Biochemist: The nanobody covers a helical surface of an Aip3p/Bud6 N-terminal domain-containing protein from Agaricineae, where leucines, valines and aromatic rings lie among glutamines and arginines. Numbering runs sequentially along each chain, with no antibody scheme.

The target is: MTSYYPTPSYSAGPRYTNHGADSSSSFKTTGPYTSASRGDVSNAVRSLLTSTQKLQDALKLWSLEQTSEADVSDVYMQIGHQFNAVIDAFAYYQIELSDLHDVPTDLRVVLENCLGEDPSPDVVHRYTPDLHRVLFKLLRGLQNRQEEWRLAASQHASRVGVH

The starting binder is: QVQLVESGGGLVQPGGSLRLSCAASRSLDYFDIVGWYRQAPGKERESVASHRQYRSPEYADSVKGRFTISRDNAKNTVYLQMNSLKPEDTAVYYCTTKDVVSGEESWGQGTQVTVSS

Folding the sequences together gives this model.
């Protein structure tokens, strides 16, 4: 028998962010609010969608030689972390996003092809349809879970209020 | 929660143009669908234009080719450019949004457009 309490094992494994603090040091479940908070689907999704807009802004700046490929790549890395946070937030309600599993990889491929060319507005314009196809897949997958999430969130609030 | 404030309405002659603006109190990234509805006196509210993010806008048949919906995410603003206005376009125009997570709709208070000679 160990002296440690079991940490929640939901996505407690490898994360792109420093996960150890969340899994072992949570002395208050009501600690500081973050976009990575367990079960907070609304904020996790909103943070992810905000970063997808930042990515498009960064590509525009890159096309004008006003920012670097590294700056675009940094936003992509943030999207990867936030995508995992969205997965974790939905899994709290036992809602799977398995149809979206390829979104980060598909996004990376579009960005690598685009950034592999010399920066110009014409280059970004040529890759924008591919970029938007990936982002629409993400958005539609999230929308397809609206009913499931509303039901699960309602049931969770009802259990909390009864107890 | 989200507040939507329309502006740009007014009196205009037939054939004229107006641009309606809808300022949102939160990022447009929160909304997968933005739209414009209108309601003329004594009539039911009707959809005029809608824009699902990353897709082509959709328009009522009566306004196709004359009206254009757009977004400016940096300004959290949705626009409706109205050209070749006709007296039958006279109505209160409402901005609408639909939350990406919950599907909840939000509506502005409306702005009056009057097309009269």
């Amino acid at each position: 028998m160990t002296s440690y309490y079991p940490t929640p094992s939901y996505s407690a494994g490898p994360r792109y962010t420093n996960h150890g603090a969340d899994s072992s040091s949570s002395f208050k479940t009501t600690g500081p609010y973050t976009s990575a908070s367990r079960g907070d689907v609304s904020n996790a999704v909103r943070s992810l969608l905000t970063s997808t807009q930042k990515l498009q802004d960064a590509l525009k700046l890159w096309s004008l030689e006003q920012t670097s490929e590294a700056d675009v790549s940094d936003v992509y890395m943030q999207i990867g972390h936030q995508f995992n946070a969205v997965i974790d937030a939905f899994a709290y309600y036992q809602i799977e996003l398995s149809d979206l599993h390829d979104v980060p990889t598909d996004l990376r491929v579009v960005l690598e092809n685009c950034l592999g060319e010399d920066p110009s507005p014409d280059v970004v314009h040529r890759y924008t349809p591919d970029l938007h196809r990936v982002l629409f897949k993400l958005l539609r997958g999230l929308q397809n879970r609206q009913e499931e999430w509303r039901l699960a969130a309602s049931q969770h609030a009802s259990r909390v209020g009864v107890h | 929660q989200v507040q939507l404030v329309e502006s740009g309405g007014g009196l205009v002659q037939p054939g004229g143009s107006l641009r309606l603006s809808c300022a949102a109190s939160r990022s447009l990234d929160y909304f997968d669908i933005v739209g414009w509805y209108r309601q003329a006196p004594g009539k039911e509210r009707e959809s005029v234009a809608s824009h699902r993010q990353y897709r082509s806008p959709e328009y009522a048949d009566s306004v196709k080719g004359r009206f254009t919906i757009s977004r400016d995410n940096a300004k959290n603003t949705v626009y409706l450019q109205m050209n070749s206005l006709k007296p039958e376009d006279t109505a209160v125009y409402y901005c609408t949004t639909k939350d990406v997570v919950s599907g909840e709709e939000s509506w502005g208070q409306g702005t009056q457009v009057t097309v009269s000679s």

How do they meet?

Structural biologist: Every structure and binding effect here is computed, not measured. I say "target" before target residues; the rest are the binder's. In CDR1, D29 lies against target L49, T50 and Q53. In CDR2, Y54 sits among target H132, L135, F136 and L139 and hydrogen-bonds to target Q56. CDR3 reaches target V45, L49, Q146, W149 and R150. Each design is compared with its parent, the best so far.

Biochemist: Would Y30P+Y54F+D99W be preferred over the start?

Structural biologist: No, the start is predicted to bind far better. The edits remove the ring touching target R46 and the hydroxyl bonding to target Q56, and add bulk near target Q146. The design cannot be placed reliably, so contacts don't identify a cause.

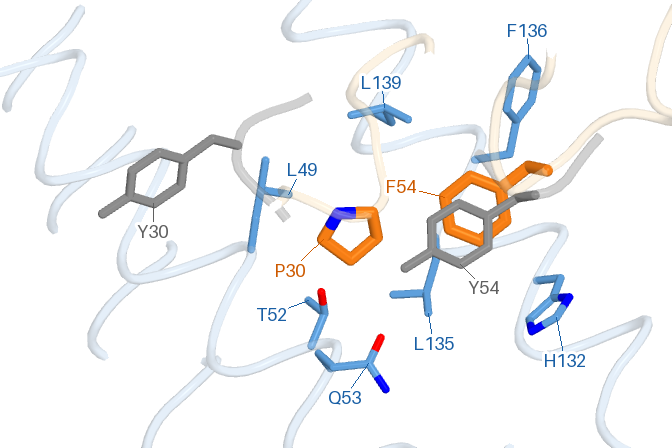
Y54F and Y30P are laid onto the parent's pose near target L49, Q53 and F136, with old side chains gray, new ones orange and target residues blue. Each close-up shows one of several predicted models, with close polar atoms joined by dashes; a bond that most other predictions lack is treated as absent in the text.

Biochemist: With Q53I+Y54Q+V101I, would binding suffer?

Structural biologist: Yes, predicted binding suffers badly. Glutamine gives up Y54's aromatic face, and isoleucine enlarges a side chain already touching target V45 and W149. Either might matter, but there is no dependable pose to inspect.

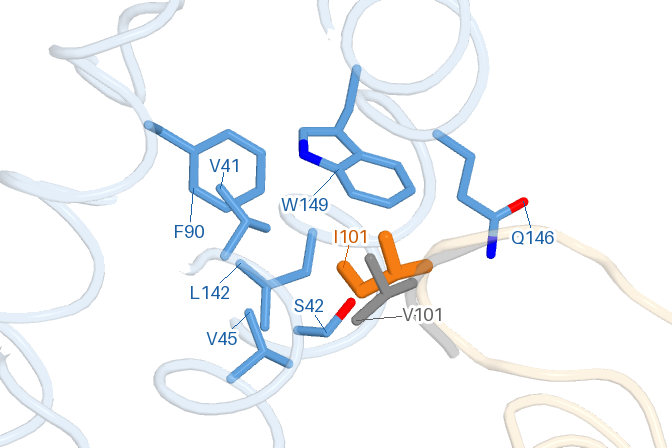
V101I is overlaid on the parent's pose beside target V41, V45 and W149.

Biochemist: How would you describe the impact of R52L+V100I?

Structural biologist: Strongly negative, the prediction says. In the parent, R52 rests on target F136, and V100 on target L49 and L139. Both replacements look reasonable for such nonpolar neighbours, yet the placement becomes uncertain and the loss goes unexplained.

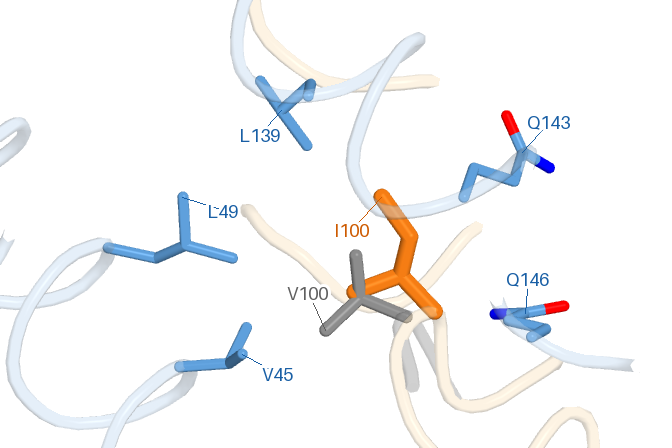
V100I is shown with target L49, L139 and Q146.

Biochemist: Is complex formation favoured or disfavoured by Y30Q+D99Y+V100H?

Structural biologist: Heavily disfavoured in the model. Y30's ring leaves target R46, position 99 grows, and a polar histidine replaces the valine against target L49 and L139. Burying histidine could be costly, though no trustworthy pose confirms that.

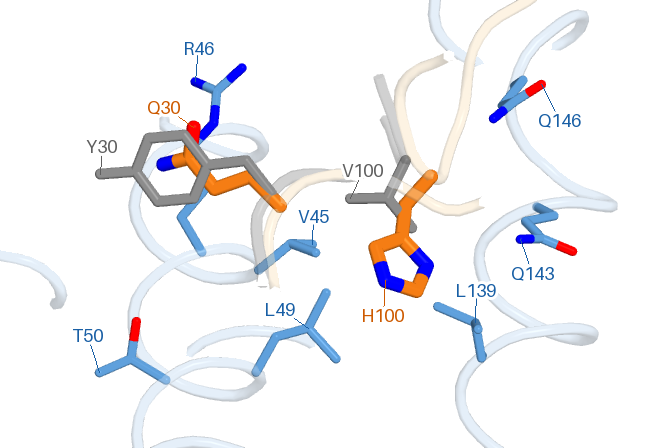
V100H and Y30Q are set on the parent's pose near target R46, L49 and L139.

Biochemist: Hypothetically, would Q53R+R55G+K98E make the binder worse or better?

Structural biologist: Far worse, as computed. In the parent, Q53 grazes target F136 and L139, R55 leans on target F136, and K98 has no lasting partner. Glycine removes R55's packing surface, but with the complex unresolved, the cause stays open.

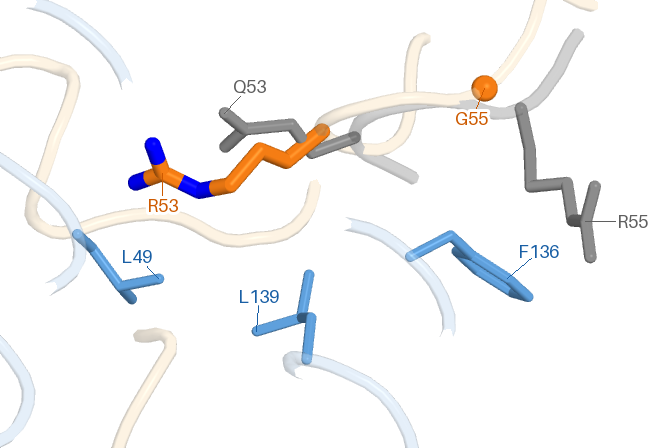
Q53R and R55G appear with target L49, F136 and L139.

Biochemist: Would D29E+Y30D+D99T be preferred over the start?

Structural biologist: No, the start is expected to bind far better, and it remains the parent. The edits lengthen the acid against target L49, T50 and Q53, remove the ring on target R46, and alter the residue whose backbone bonds to target Q146. No reliable pose emerges to explain the loss.

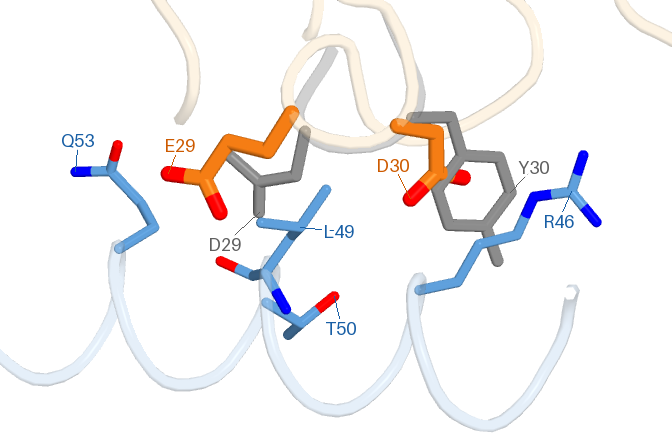
D29E and Y30D are laid onto the parent's pose near target R46, L49 and Q53.

Biochemist: If R52L+R55G+S102T were made, would binding suffer?

Structural biologist: No, predicted binding improves greatly, and this design becomes the parent. R52 lies on target F136, whereas L52 covers target F136, L139 and R140, and E58 gains a salt bridge to target R140. Shedding two arginines plausibly suits this greasy patch with its positive rim, although G55 only skims it. T102 trades a backbone bond to target R150 for packing against target W149, while CDR1 loses some contacts. R52L and R55G each appear in an earlier losing design, so the combination seems to matter.

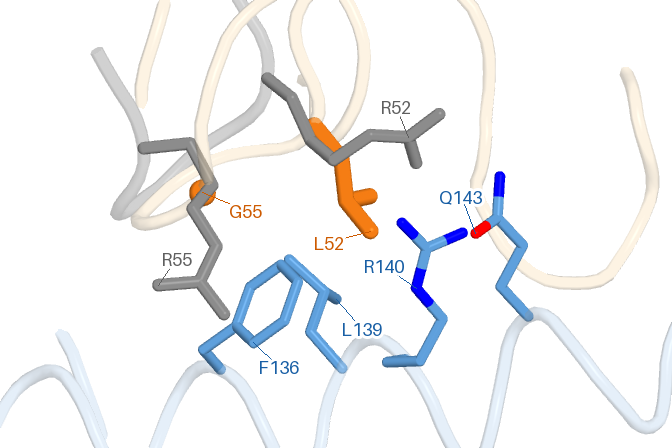
R52L and R55G are shown beside target F136, L139 and R140.

Biochemist: What is the impact of Q53R+K98E on that parent?

Structural biologist: Positive, by prediction, and both are kept. Glancing contacts become hydrogen bonds, from R53 to target Q53 and from E98 to target Q146. Glutamine's amide can partner either a donor or an acceptor. These edits lose alongside R55G on the starting binder, so they appear to depend on their background.

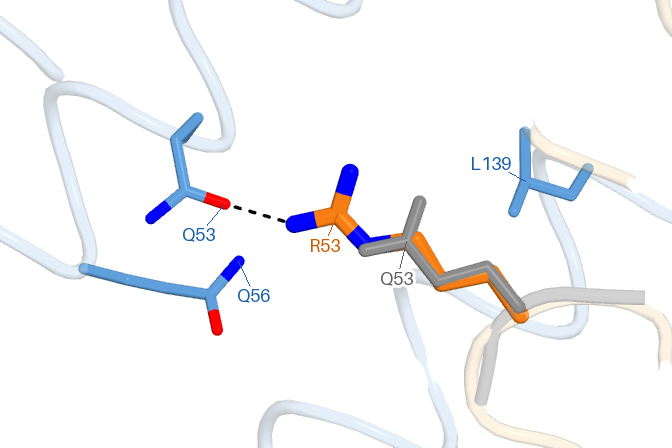
Q53R is shown with target Q53, Q56 and L139.

Biochemist: Does Y30G+I33W+Y54F favour or disfavour the complex?

Structural biologist: It strongly disfavours the modelled complex. F54 keeps the tyrosine's packing but cannot hydrogen-bond to target Q56. W33 only brushes target Q143, where I33 sits snugly, G30 has no stable contact, and D32 loses a salt bridge to target R46. The missing hydroxyl and the loosened CDR1 may both contribute.

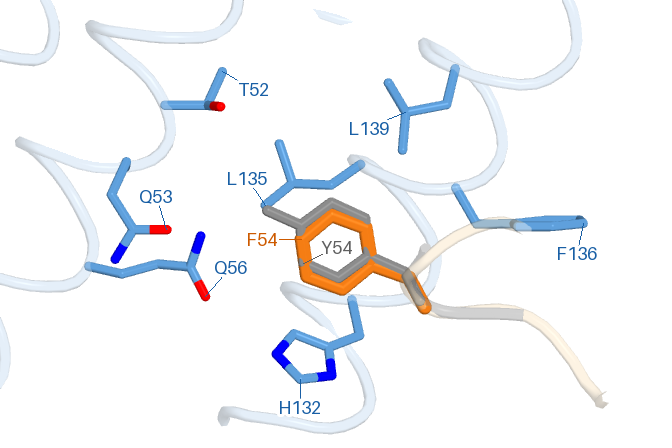
Y54F is shown among target Q56, H132, F136 and L139.

Biochemist: Would Y30F+Y54L+T102V make binding worse or better?

Structural biologist: Much worse, in the prediction. Y30 has little contact to lose, and valine resembles the threonine against target W149 in shape. I suspect Y54L, which removes both ring and hydroxyl, but no credible pose tests that.

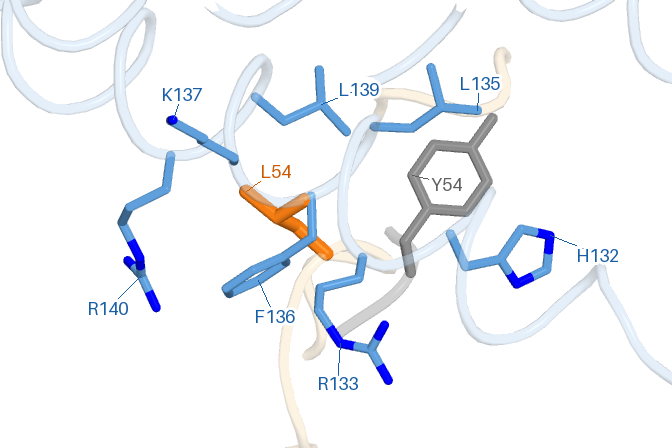
Y54L is superimposed on the parent's pose near target H132, L135 and F136.

Biochemist: Would D29N+V100I+E105I be preferred over the parent?

Structural biologist: Yes, it is expected to bind better, and it becomes the parent. N29 still meets target Q53, I100 keeps valine's contacts with target L139, L142, Q143 and Q146, and position 105 stays off the interface. Nearby, V101 gains target V41, T102 forms a backbone bond to target R150, and D99 loses a salt bridge to target R46. Isoleucine may seat CDR3 better, but the edited residues' own contacts don't explain the gain.

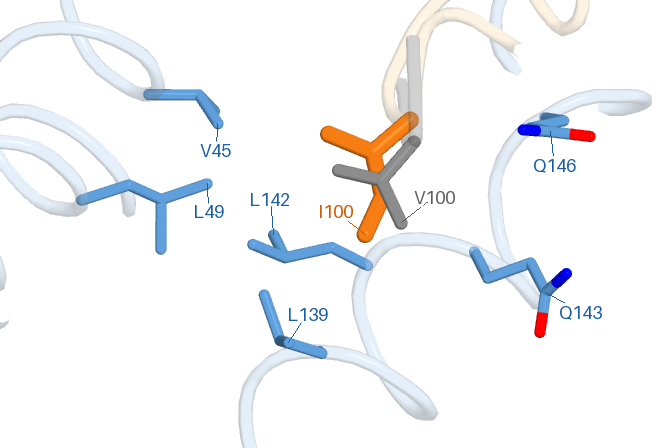
V100I is shown among target L139, L142, Q143 and Q146.

Biochemist: If N29D+L52F were made, would binding suffer?

Structural biologist: Yes, computed binding drops sharply. D29 leaves target Q53 for a salt bridge to target R46, which D99 also engages. F52 reaches target Q143 but gives up target L139. The flat ring may fit less well than leucine, though neither edit is isolated.

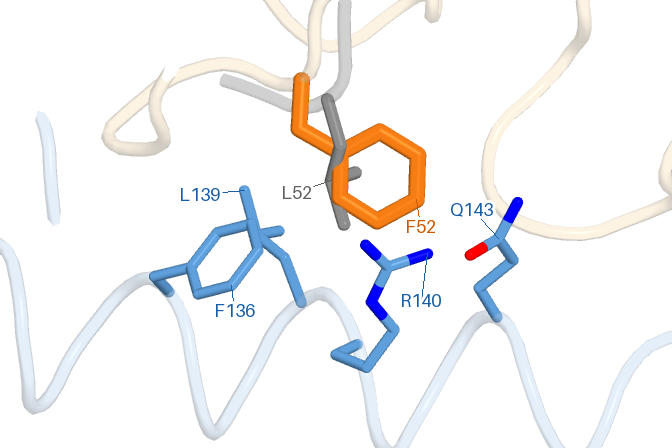
L52F appears beside target F136, L139, R140 and Q143.

Biochemist: How would you describe the impact of D32G+G55R+I100F?

Structural biologist: Very negative, as modelled. F100 adds target V45 and L49, and R55 regains target F136, but G32 loses target L139. Y54's hydrogen bond switches from target Q56 to target T52, and R26 approaches the like-charged target R46. The extra packing seems to come at the expense of fit elsewhere.

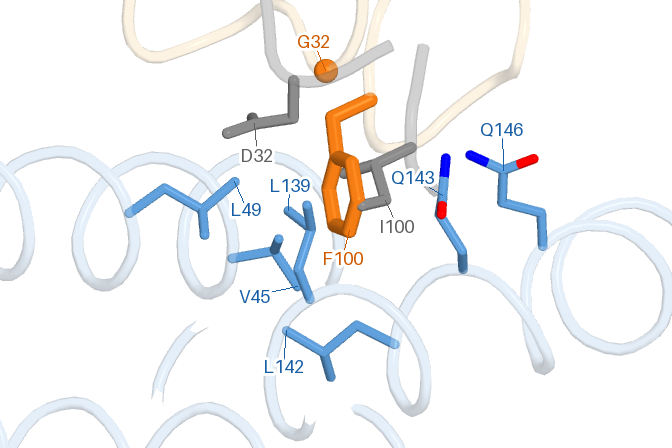
I100F and D32G are shown with target V45, L49 and L139.

Biochemist: Is the complex favoured or disfavoured by L52P+R53K?

Structural biologist: Greatly disfavoured, by prediction. Proline constrains the backbone where leucine covers target F136 and L139, and lysine may not reproduce arginine's bond to target Q53. Those are inferences, since the binding geometry is uncertain.

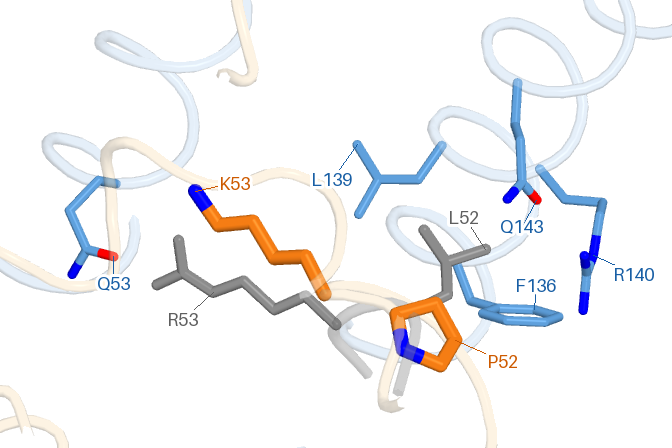
L52P and R53K are laid onto the parent's pose near target Q53, F136 and L139.

Biochemist: Hypothetically, would L52K+V101F be worse or better?

Structural biologist: Far worse in predicted binding. F101 extends valine's contacts to target S42, F90, L142 and Q146, but charged K52 holds nothing of leucine's patch. The binder shifts, and Y54 loses its bond to target Q56. One residue touching more need not improve the whole interface.

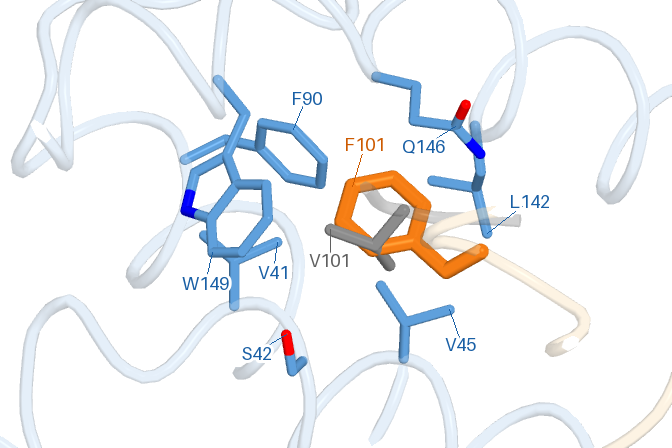
V101F is shown among target V41, V45, F90 and W149.

Biochemist: Would I33V+I100F+G103E be preferred over the parent?

Structural biologist: No, the parent is predicted to bind far better. The shorter V33 slips from target Q143, and E103 merely grazes target R150. F100 reaches target L49, but both it and D99 lose their backbone bonds to target Q146, suggesting that the ring displaces the loop here.

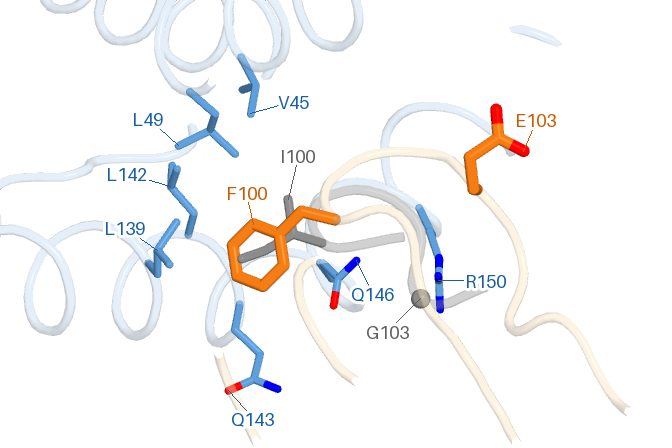
I100F and G103E appear with target L49, Q146 and R150.

Biochemist: Would binding suffer with R53F+D99E?

Structural biologist: Yes, severely, according to the model. F53 cannot hydrogen-bond to target Q53, and E99 exchanges the backbone bond to target Q146 for a salt bridge to target R46. CDR1's contacts rearrange too, apparently without making up the loss.

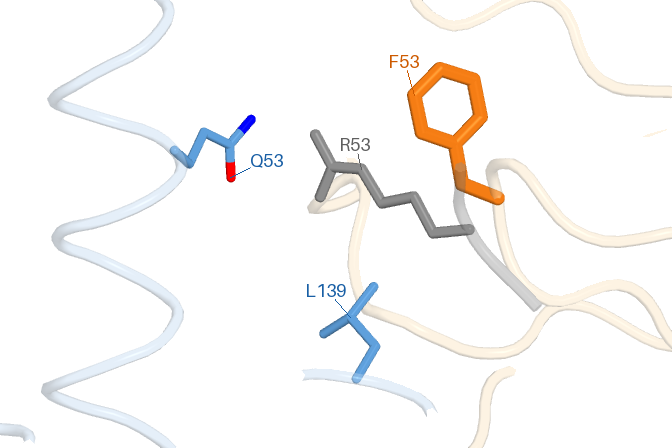
R53F is shown beside target Q53 and L139.

Biochemist: What is the impact of L52F+I100V+T102S?

Structural biologist: Strongly negative, as computed. F52 adds target Q143, but V100 loses target L142, and S102 lacks the backbone bond to target R150. Y54 also leaves target L139, and E98 releases target Q146, so both loops seem less well seated.

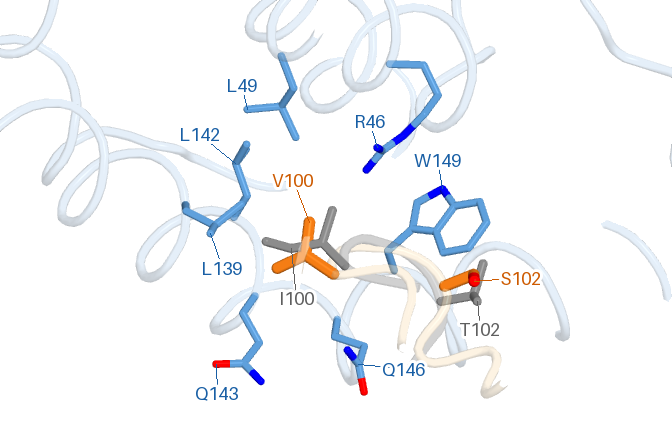
I100V and T102S are shown with target L142, Q146, W149 and R150.

Biochemist: Which design is best overall?

Structural biologist: The one carrying D29N+R52L+Q53R+R55G+K98E+V100I+S102T+E105I. It is predicted to bind far better than the start, with a confidently modelled interface.

Its sequence is: QVQLVESGGGLVQPGGSLRLSCAASRSLNYFDIVGWYRQAPGKERESVASHLRYGSPEYADSVKGRFTISRDNAKNTVYLQMNSLKPEDTAVYYCTTEDIVTGEISWGQGTQVTVSS

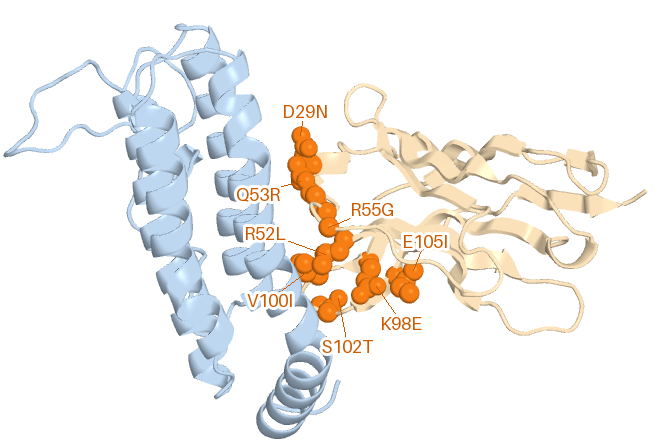
The final complex shows the target in pale blue and the binder in pale orange, with side chains that differ from the start as orange spheres.

Biochemist: What does this target want from a binder?

Structural biologist: The predictions favour moderately sized hydrophobic side chains bordered by hydrogen bonds. In CDR2, that means leucine at 52 against target F136 and L139, arginine at 53 for target Q53, tyrosine at 54 with its hydroxyl on target Q56, and an acid at 58 for target R140. In CDR3, they favour branched I100 against target L139 and L142, V101 against target V41, V45 and W149, E98 bonding to target Q146, and a backbone that reaches target Q146 and R150. N29, D32 and I33 add support from CDR1.

They disfavour designs that replace Y54, put phenylalanine at 52, 53, 100 or 101, or put lysine or proline at 52. Restoring the salt bridge from position 99 to target R46 rescues none of the designs that regain it. Because the edits come in groups, these are predicted preferences for combinations, and an edit that loses in one setting can belong to a winner in another.